The target is the FlgD Ig-like domain-containing protein from Candidatus Cloacimonas sp.

Target sequence: MEKSAPVKLDIYNIKGQKVRSLADEVYTGRIHAIDWDAKDDHGRACSSGVYYLRVISGGMSSKHKMLLIK

Starting antibody Fv, numbered sequentially along each chain: VH: QVQLQESGGDLVKPGGSLRLSCAASGFTFSDDEMNWVRQAPGKGLEWLSSINDSGLYINYADSVKGRFTISRDNAKNSLYLQMNSLRAEDTAVYYCARDDGDDIPSATFDYWGQGTLVTVSS VL: QSALTQPPSASGSPGQSVTISCTGTSSDILHDSVLSWYQQHPGKAPKLMIYEASKRPSGVPDRFSGSKSGNTASLTVSGLQAEDEADYFCSSLTKKVQYVFGGGTKLTVL

Predicted complex (target, then binder):
């Protein structure tokens, strides 16, 4: 089921620090793929390690674990 | 204190099905990734499956993909493993385990249940 | 067949040090941030001893130390005590976000 809802997509490191904001906007349909270029909000390359994509939409929160290997 | 308690282990015949449960208490279950890990008698640990906090992101080991289904009910603080098409090599103690990113970084299992024994035999 | 290889056994006398190795089959498998060690006594659940290659959770004695060099992780148990007799497993996370365990090492205190 697709809804118009605010969607926030942030990348966090394992210390719980936000390293990148990928999206913070209203979507009127299914979320399409959003790529992460492995860079922080200042354009610097992130180090290898575990990161989380946190998806917040419609009062729902979901963390998607990723492993970045350079 | 964090507690994880598995249940549902039983003796089943090859080709049968079994559903395992894991009851969680002492932490905010809905915040954490949960995992199933098994250990055949006298053998090592084998990771089977993970499910993220919301239940929307799931991974399986190749050995059980297509036969086992992980799920969770965050309202009941419960984790499940549906096991179908069971084989003799699925005989093991089955553990649930928490991956907690708050105090100890992710990709580690900081709390484990005591395990439940599944025996698959004719 | 595990992507992480451990010797099947290790031994030492009380008070000595023993090092248990864990070797990855590829460079992807042994990143510090995902490398952990577990201790398991017979009939018990595993216990986390080392995370992020070298860090100890609260309550784990400092005689347990971890390190990594290249494609090999090491768990060193110094000042061996009888209670250290157990199985030890390394673990990691793959790029496909699948966990893997080493085959385990049975540590005997002589």
């Amino acid at each position: 089921m697709e809804k118009s809802a605010p969607v926030k997509l942030d990348i966090y490191n394992i210390k719980g620090q936000k390293v990148r904001s990928l999206a913070d906007e209203v979507y009127t349909g299914r979320i399409h793929a959003i790529d992460w270029d492995a860079k922080d909000d200042h354009g610097r390359a992130c180090s290898s390690g575990v990161y989380y994509l946190r998806v917040i939409s419609g009062g729902m929160s979901s963390k998607h674990k990723m492993l970045l290997i350079k | 204190q964090v507690q994880l308690q598995e249940s549902g282990g039983d003796l089943v015949k090859p080709g049968g099905s079994l559903r395992l449960s894991c009851a969680a208490s002492g932490f905010t279950f809905s915040d954490d990734e949960m995992n199933w890990v098994r250990q055949a008698p006298g053998k090592g640990l084998e990771w089977l499956s993970s499910i993220n906090d919301s239940g929307l992101y799931i991974n399986y080991a190749d050995s059980v993909k297509g036969r086992f289904t992980i799920s969770r009910d965050n309202a009941k603080n419960s984790l499940y493993l549906q096991m179908n098409s069971l084989r003799a090599e699925d005989t093991a103690v089955y553990y649930c385990a928490r991956d907690d990113g708050d105090d100890i970084p992710s990709a580690t299992f900081d709390y484990w249940g005591q395990g439940t024994l599944v025996t698959v035999s004719s | 067949q595990s992507a992480l290889t451990q010797p099947p056994s290790a031994s030492g006398s009380p008070g000595q040090s023993v090092t248990i190795s864990c070797t990855g089959t590829s460079s992807d498998i042994l990143h510090d941030s995902v490398l952990s060690w577990y201790q398991q006594h017979p009939g018990k659940a595993p216990k986390l001893m080392i995370y992020e290659a070298s860090k100890r959770p609260s309550g784990v004695p400092d005689r347990f130390s971890g390190s990594k060099s290249g494609n090999t992780a090491s768990l060193t148990v110094s000042g061996l005590q009888a209670e250290d007799e157990a199985d030890y497993f390394c673990s990691s996370l793959t790029k496909k976000v699948q966990y893997v365990f080493g085959g385990g090492t049975k540590l005997t205190v002589l």

All structures and binding effects here are computed predictions, not experimental measurements.

## Step 1: VH 31, 99, 101 and VL 52

For VH D31→E/D99→T/G101→L with VL E52→D, the predicted result is a loss of binding relative to the running best, the starting design. VH L101 packs against the target's Y52 and K63, but VH T99 cannot keep the salt bridge to K65. VH E31 loses a backbone hydrogen bond to K63, and the shorter VL D52 only grazes I14. The new packing apparently does not cover these losses.

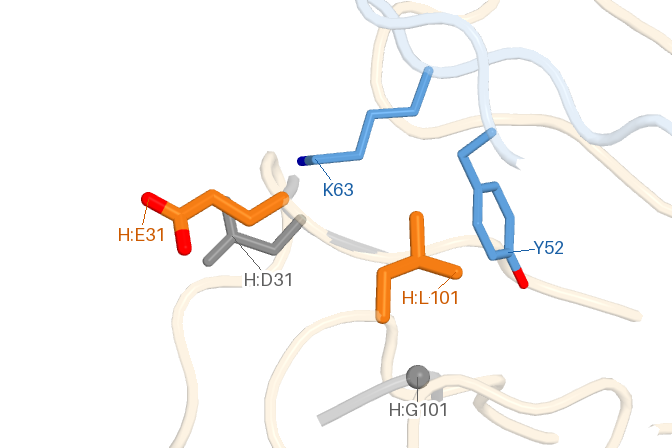
VH G101→L and D31→E near the target's Y52 and K63, with old side chains gray, new ones orange and target residues blue. Each close-up shows one of several predicted models, with close polar atoms joined by dashes; the text follows the consensus of the predictions, so the two can differ.

## Step 2: VH 101 and VL 34

Relative to the running best, VH G101→M with VL V34→A leaves the predicted association about the same. Methionine packs on the target's Y52 and K63, where glycine made no steady contact, while VL 34 stays marginal. The added contacts do not explain the flat result, and neither substitution is kept.

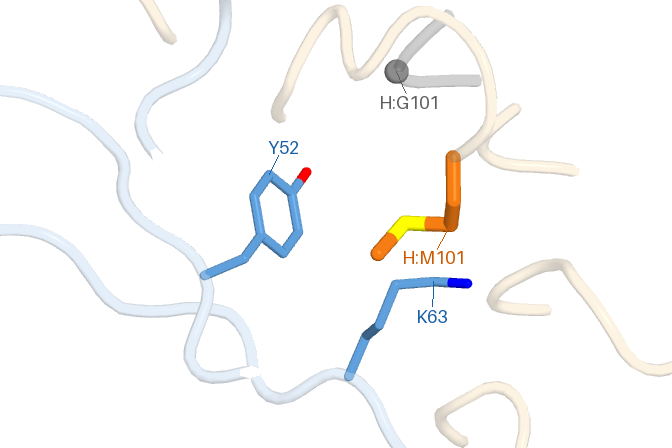
VH G101→M beside the target's Y52 and K63.

## Step 3: VH 53, 100 and VL 33

VH D53→N/D100→K with VL S33→E is predicted to help binding and becomes the running best. In CDR-H2, N53 keeps the hydrogen bond to the target's K63 backbone and adds one to that of S61, plausibly because an amide can donate as well as accept. VL E33 reaches further than serine, packing on I14 and hydrogen-bonding to the V50 backbone. VH 100 has no steady contact before or after.

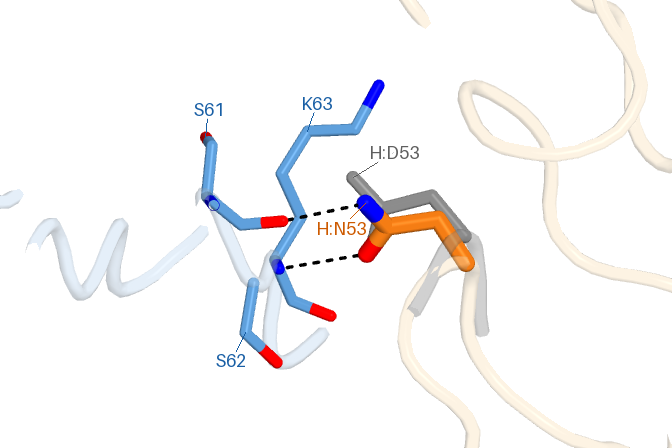
VH D53→N with the target's S61, S62 and K63.

## Step 4: VH 101 and 104

Judged against the running best, the VH G101→M/I104→E variant's modelled hold is firmer, and both substitutions carry forward. In CDR-H3, M101 again packs on the target's Y52 and K63, now with a backbone hydrogen bond to Y52. VH 104 moves from I14 to K15, and neighbouring VH D102 gains contacts with G16 and Y52. Since methionine brought no net gain in step 2, the benefit may depend on how the whole loop settles.

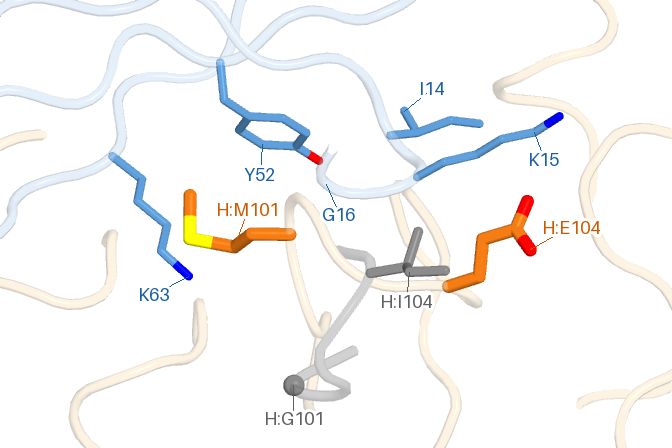
VH I104→E and G101→M near the target's I14, K15, G16, Y52 and K63.

## Step 5: VH 56 and VL 31

For VH L56→K with VL H31→Y, predicted binding deteriorates sharply. The model cannot place the antibody with confidence, so only the old contacts offer clues. VH L56 merely brushed the target's S62, whereas VL H31 packed on S48 and hydrogen-bonded to its backbone. A larger tyrosine may fit poorly there, and the lysine adds positive charge near a lysine-rich surface.

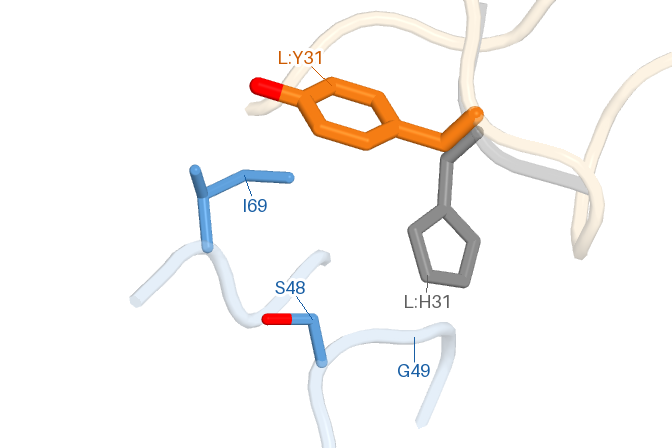
VL H31→Y, laid onto the earlier design's pose, near the target's S48, G49 and I69.

## Step 6: VH 53 and 103

With VH N53→T/D103→I, the computed result is a large loss relative to the running best, and no reliable pose emerges. Short, branched threonine may be unable to reproduce asparagine's hydrogen bonds to the target's S61 and K63 backbone. VH D103 had little contact with I14, though replacing it could still disturb CDR-H3.

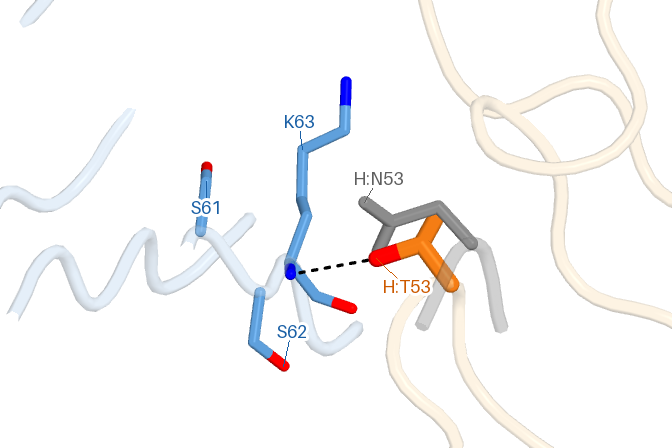
VH N53→T near the target's S61, S62 and K63.

## Step 7: VH 54, 102 and VL 99

Relative to the running best, VH S54→Y/D102→L with VL Y99→L greatly weakens the predicted association. VH Y54 packs along the target's M60 to S62 but gives up serine's hydrogen bond to S62. VH L102 trades salt bridges to R54 and K63, and a backbone hydrogen bond to G16, for packing alone. VL L99 loses the hydrogen bond to K65. Shedding so many polar contacts together is the likely cost.

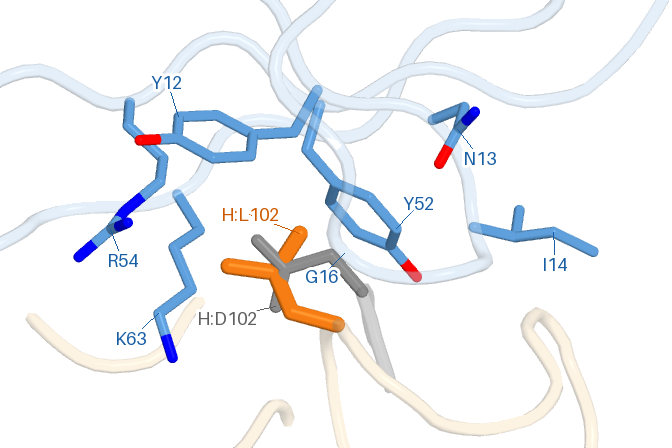
VH D102→L among the target's Y12, I14, G16, Y52, R54 and K63.

## Step 8: VL 31 and 33

VL H31→Y/E33→R is predicted to hurt binding. Tyrosine packs on the target's I69 but loses histidine's grip on S48. Arginine takes over the hydrogen bond to the S48 backbone, leaving behind glutamate's contacts with I14 and V50. VL H31→Y has now appeared in two weaker variants, which suggests that histidine suits this spot in CDR-L1.

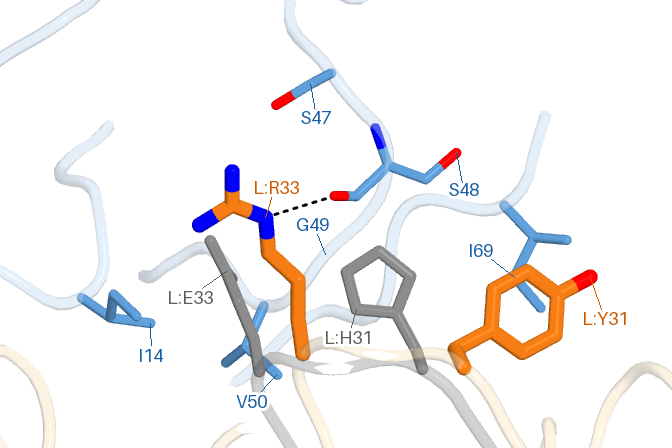
VL E33→R and H31→Y near the target's I14, S48, G49, V50 and I69.

## Step 9: VH 33, 56, 106 and VL 97

Judged against the running best, VH E33→Q/L56→Y/S106→M with VL V97→D has a far looser modelled hold, without a trustworthy pose. Neutral glutamine cannot form VH E33's salt bridge to the target's K65, and VL V97 had packed on that same lysine. Disturbing this site is a plausible cause, but VH S106, which hydrogen-bonded to the I14 backbone, and the peripheral VH L56 change too.

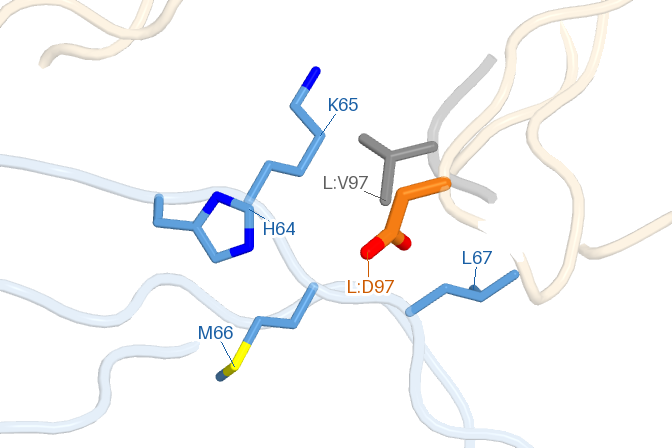
VL V97→D near the target's H64, K65, M66 and L67.

## Step 10: VH 57, 102 and VL 33, 93

For VH Y57→G/D102→W with VL E33→D/L93→V, predicted binding persists roughly unchanged, and the running best stays. Tryptophan loses aspartate's salt bridges but spreads across the target's Y12, I14, G16, Y52, R54 and K63. That broad packing may offset the lost charge and glycine's retreat from H64. VL D33 preserves the hydrogen bond to the V50 backbone, and VL 93 remains marginal.

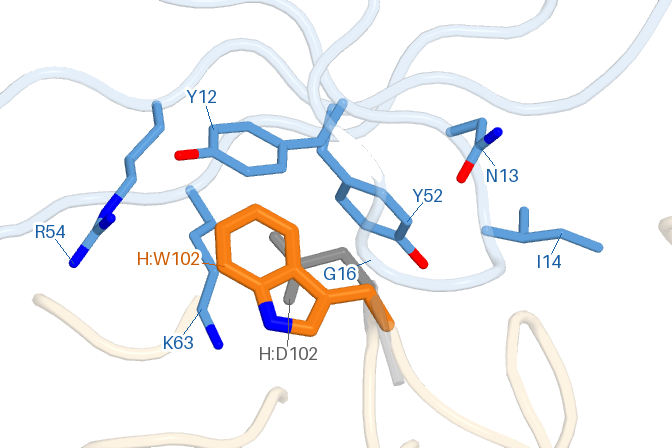
VH D102→W among the target's Y12, I14, G16, Y52, R54 and K63.

## Step 11: VH 53 and 99

For VH N53→D/D99→E, the computed result is a loss relative to the running best. VH E99 keeps the salt bridge to the target's K65. VH D53 gains one to K63 but drops the hydrogen bond to the S61 backbone, while VH M101 loses its bond to Y52 and VH D102 its bridge to R54. Together with step 3, this suggests that asparagine's backbone bonding is worth more here than an extra charge pair.

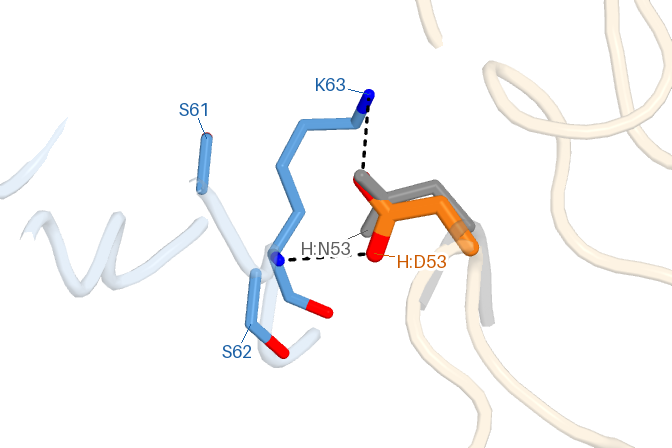
VH N53→D with the target's S61, S62 and K63.

## Step 12: VH 33, 52 and 104

Relative to the running best, VH E33→V/N52→L/E104→T severely weakens the predicted association, leaving the pose uncertain. Valine cannot pair with the target's K65, and leucine's side chain cannot replace asparagine's hydrogen bonding around S62 and K63. VH E104, which packed on K15, also goes. As in step 9, a large loss accompanies removal of the acid at VH 33, though neither step isolates it.

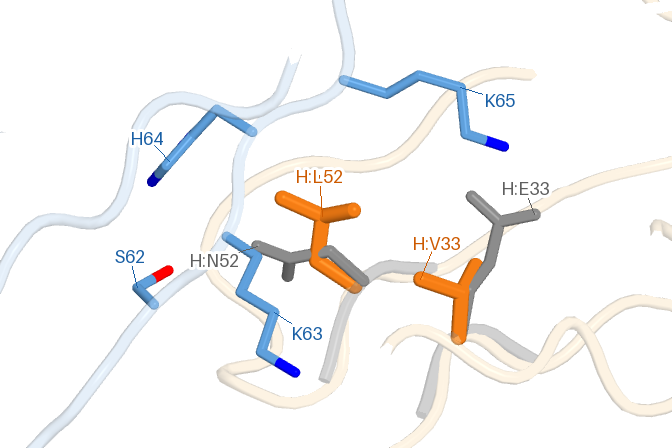
VH N52→L and E33→V, laid onto the earlier design's pose, near the target's S62 to K65.

## Step 13: VH 57, 99, 106 and VL 99

VH Y57→E/D99→E/S106→R with VL Y99→W is predicted to help binding, and all four enter the running best. VH E57 adds a hydrogen bond to the target's H64 while still packing on it. VH R106 keeps serine's bond to the I14 backbone and lays its long side chain against I14 and Y52. VH E99 retains the K65 salt bridge. These gains seem to outweigh the loss of hydrogen bonds from VL 99 to K65, VH D31 to K63 and VH M101 to Y52.

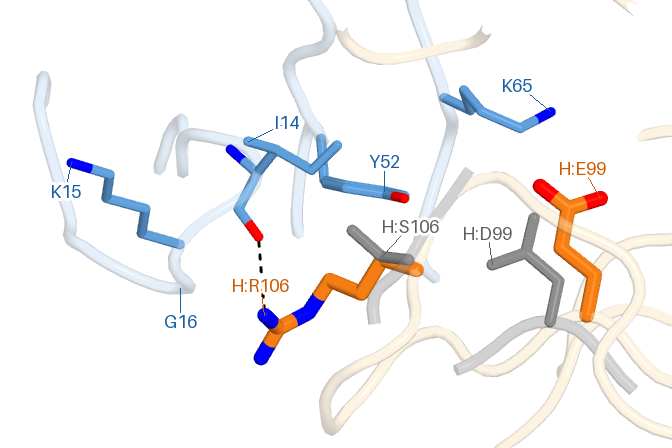
VH S106→R and D99→E near the target's I14, K15, G16, Y52 and K65.

## Step 14: VH 53 and VL 93

Judged against the running best, VH N53→W with VL L93→Y has a much looser modelled hold. Tyrosine adds a hydrogen bond to the target's K65 and packing on L67. Tryptophan, however, only rests against S61 and S62, forfeiting asparagine's bonds to the target backbone. That is the likelier culprit, since every variant replacing VH N53 has fared worse.

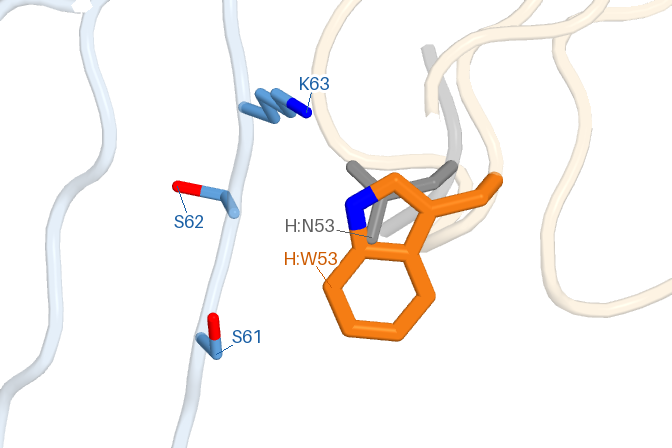
VH N53→W with the target's S61, S62 and K63.

## Step 15: VH 54, 57 and VL 33

For VH S54→N/E57→I with VL E33→Y, predicted binding deteriorates markedly. VH N54 keeps the hydrogen bond to the target's S62 and adds one to the S61 backbone, but VH I57 can only pack on H64. VL Y33 abandons I14 and the V50 backbone for S48, G49 and L67. VH R106 also loses I14, and VH D102 its salt bridge to K63, so the damage appears to spread into CDR-H3.

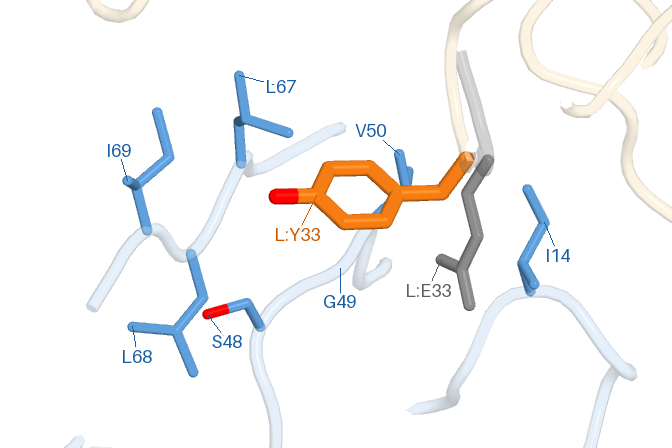
VL E33→Y near the target's I14, S48, G49, V50, L67 and I69.

## What the target wants

The best design overall comes from step 13 and includes the substitutions of steps 3 and 4. It has a confidently modelled interface and is predicted to bind far better than the start.

Final sequence: VH: QVQLQESGGDLVKPGGSLRLSCAASGFTFSDDEMNWVRQAPGKGLEWLSSINNSGLEINYADSVKGRFTISRDNAKNSLYLQMNSLRAEDTAVYYCAREKMDDEPRATFDYWGQGTLVTVSS VL: QSALTQPPSASGSPGQSVTISCTGTSSDILHDEVLSWYQQHPGKAPKLMIYEASKRPSGVPDRFSGSKSGNTASLTVSGLQAEDEADYFCSSLTKKVQWVFGGGTKLTVL

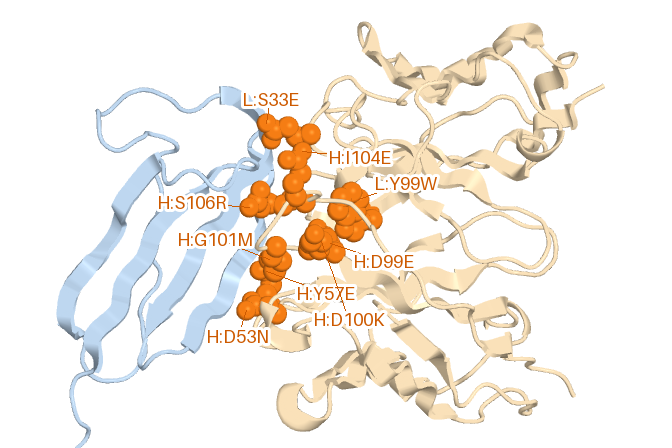
The final complex, with the target pale blue, the binder pale orange and side chains that differ from the start as orange spheres.

Most substitutions were tested in groups, so preferences at single positions are inferences. The predictions favor acids facing the target's lysines: VH E33 and either aspartate or glutamate at VH 99 for K65, and VH D102 for K63, although tryptophan there was tolerated in one combination. Along the target's S61 to H64 strand they favor hydrogen bonding, from compact VH N52, N53 and S54 and from VH E57.

Around the target's I14 and Y52, they favor long side chains that pack, as VH M101 and R106 do, with VL E52 also touching I14. CDR-L1 does best with H31 at the target's S48 and an acid at VL 33 bonding to the V50 backbone, while VL L93 and K95 pack on K65 and I69.

The predictions argue against removing the acids around the target's K65, replacing VH N53, or putting bulky residues at VH 54, VL 31 and VL 33. On this surface, added packing seldom seems to repay a lost hydrogen bond to the target's backbone.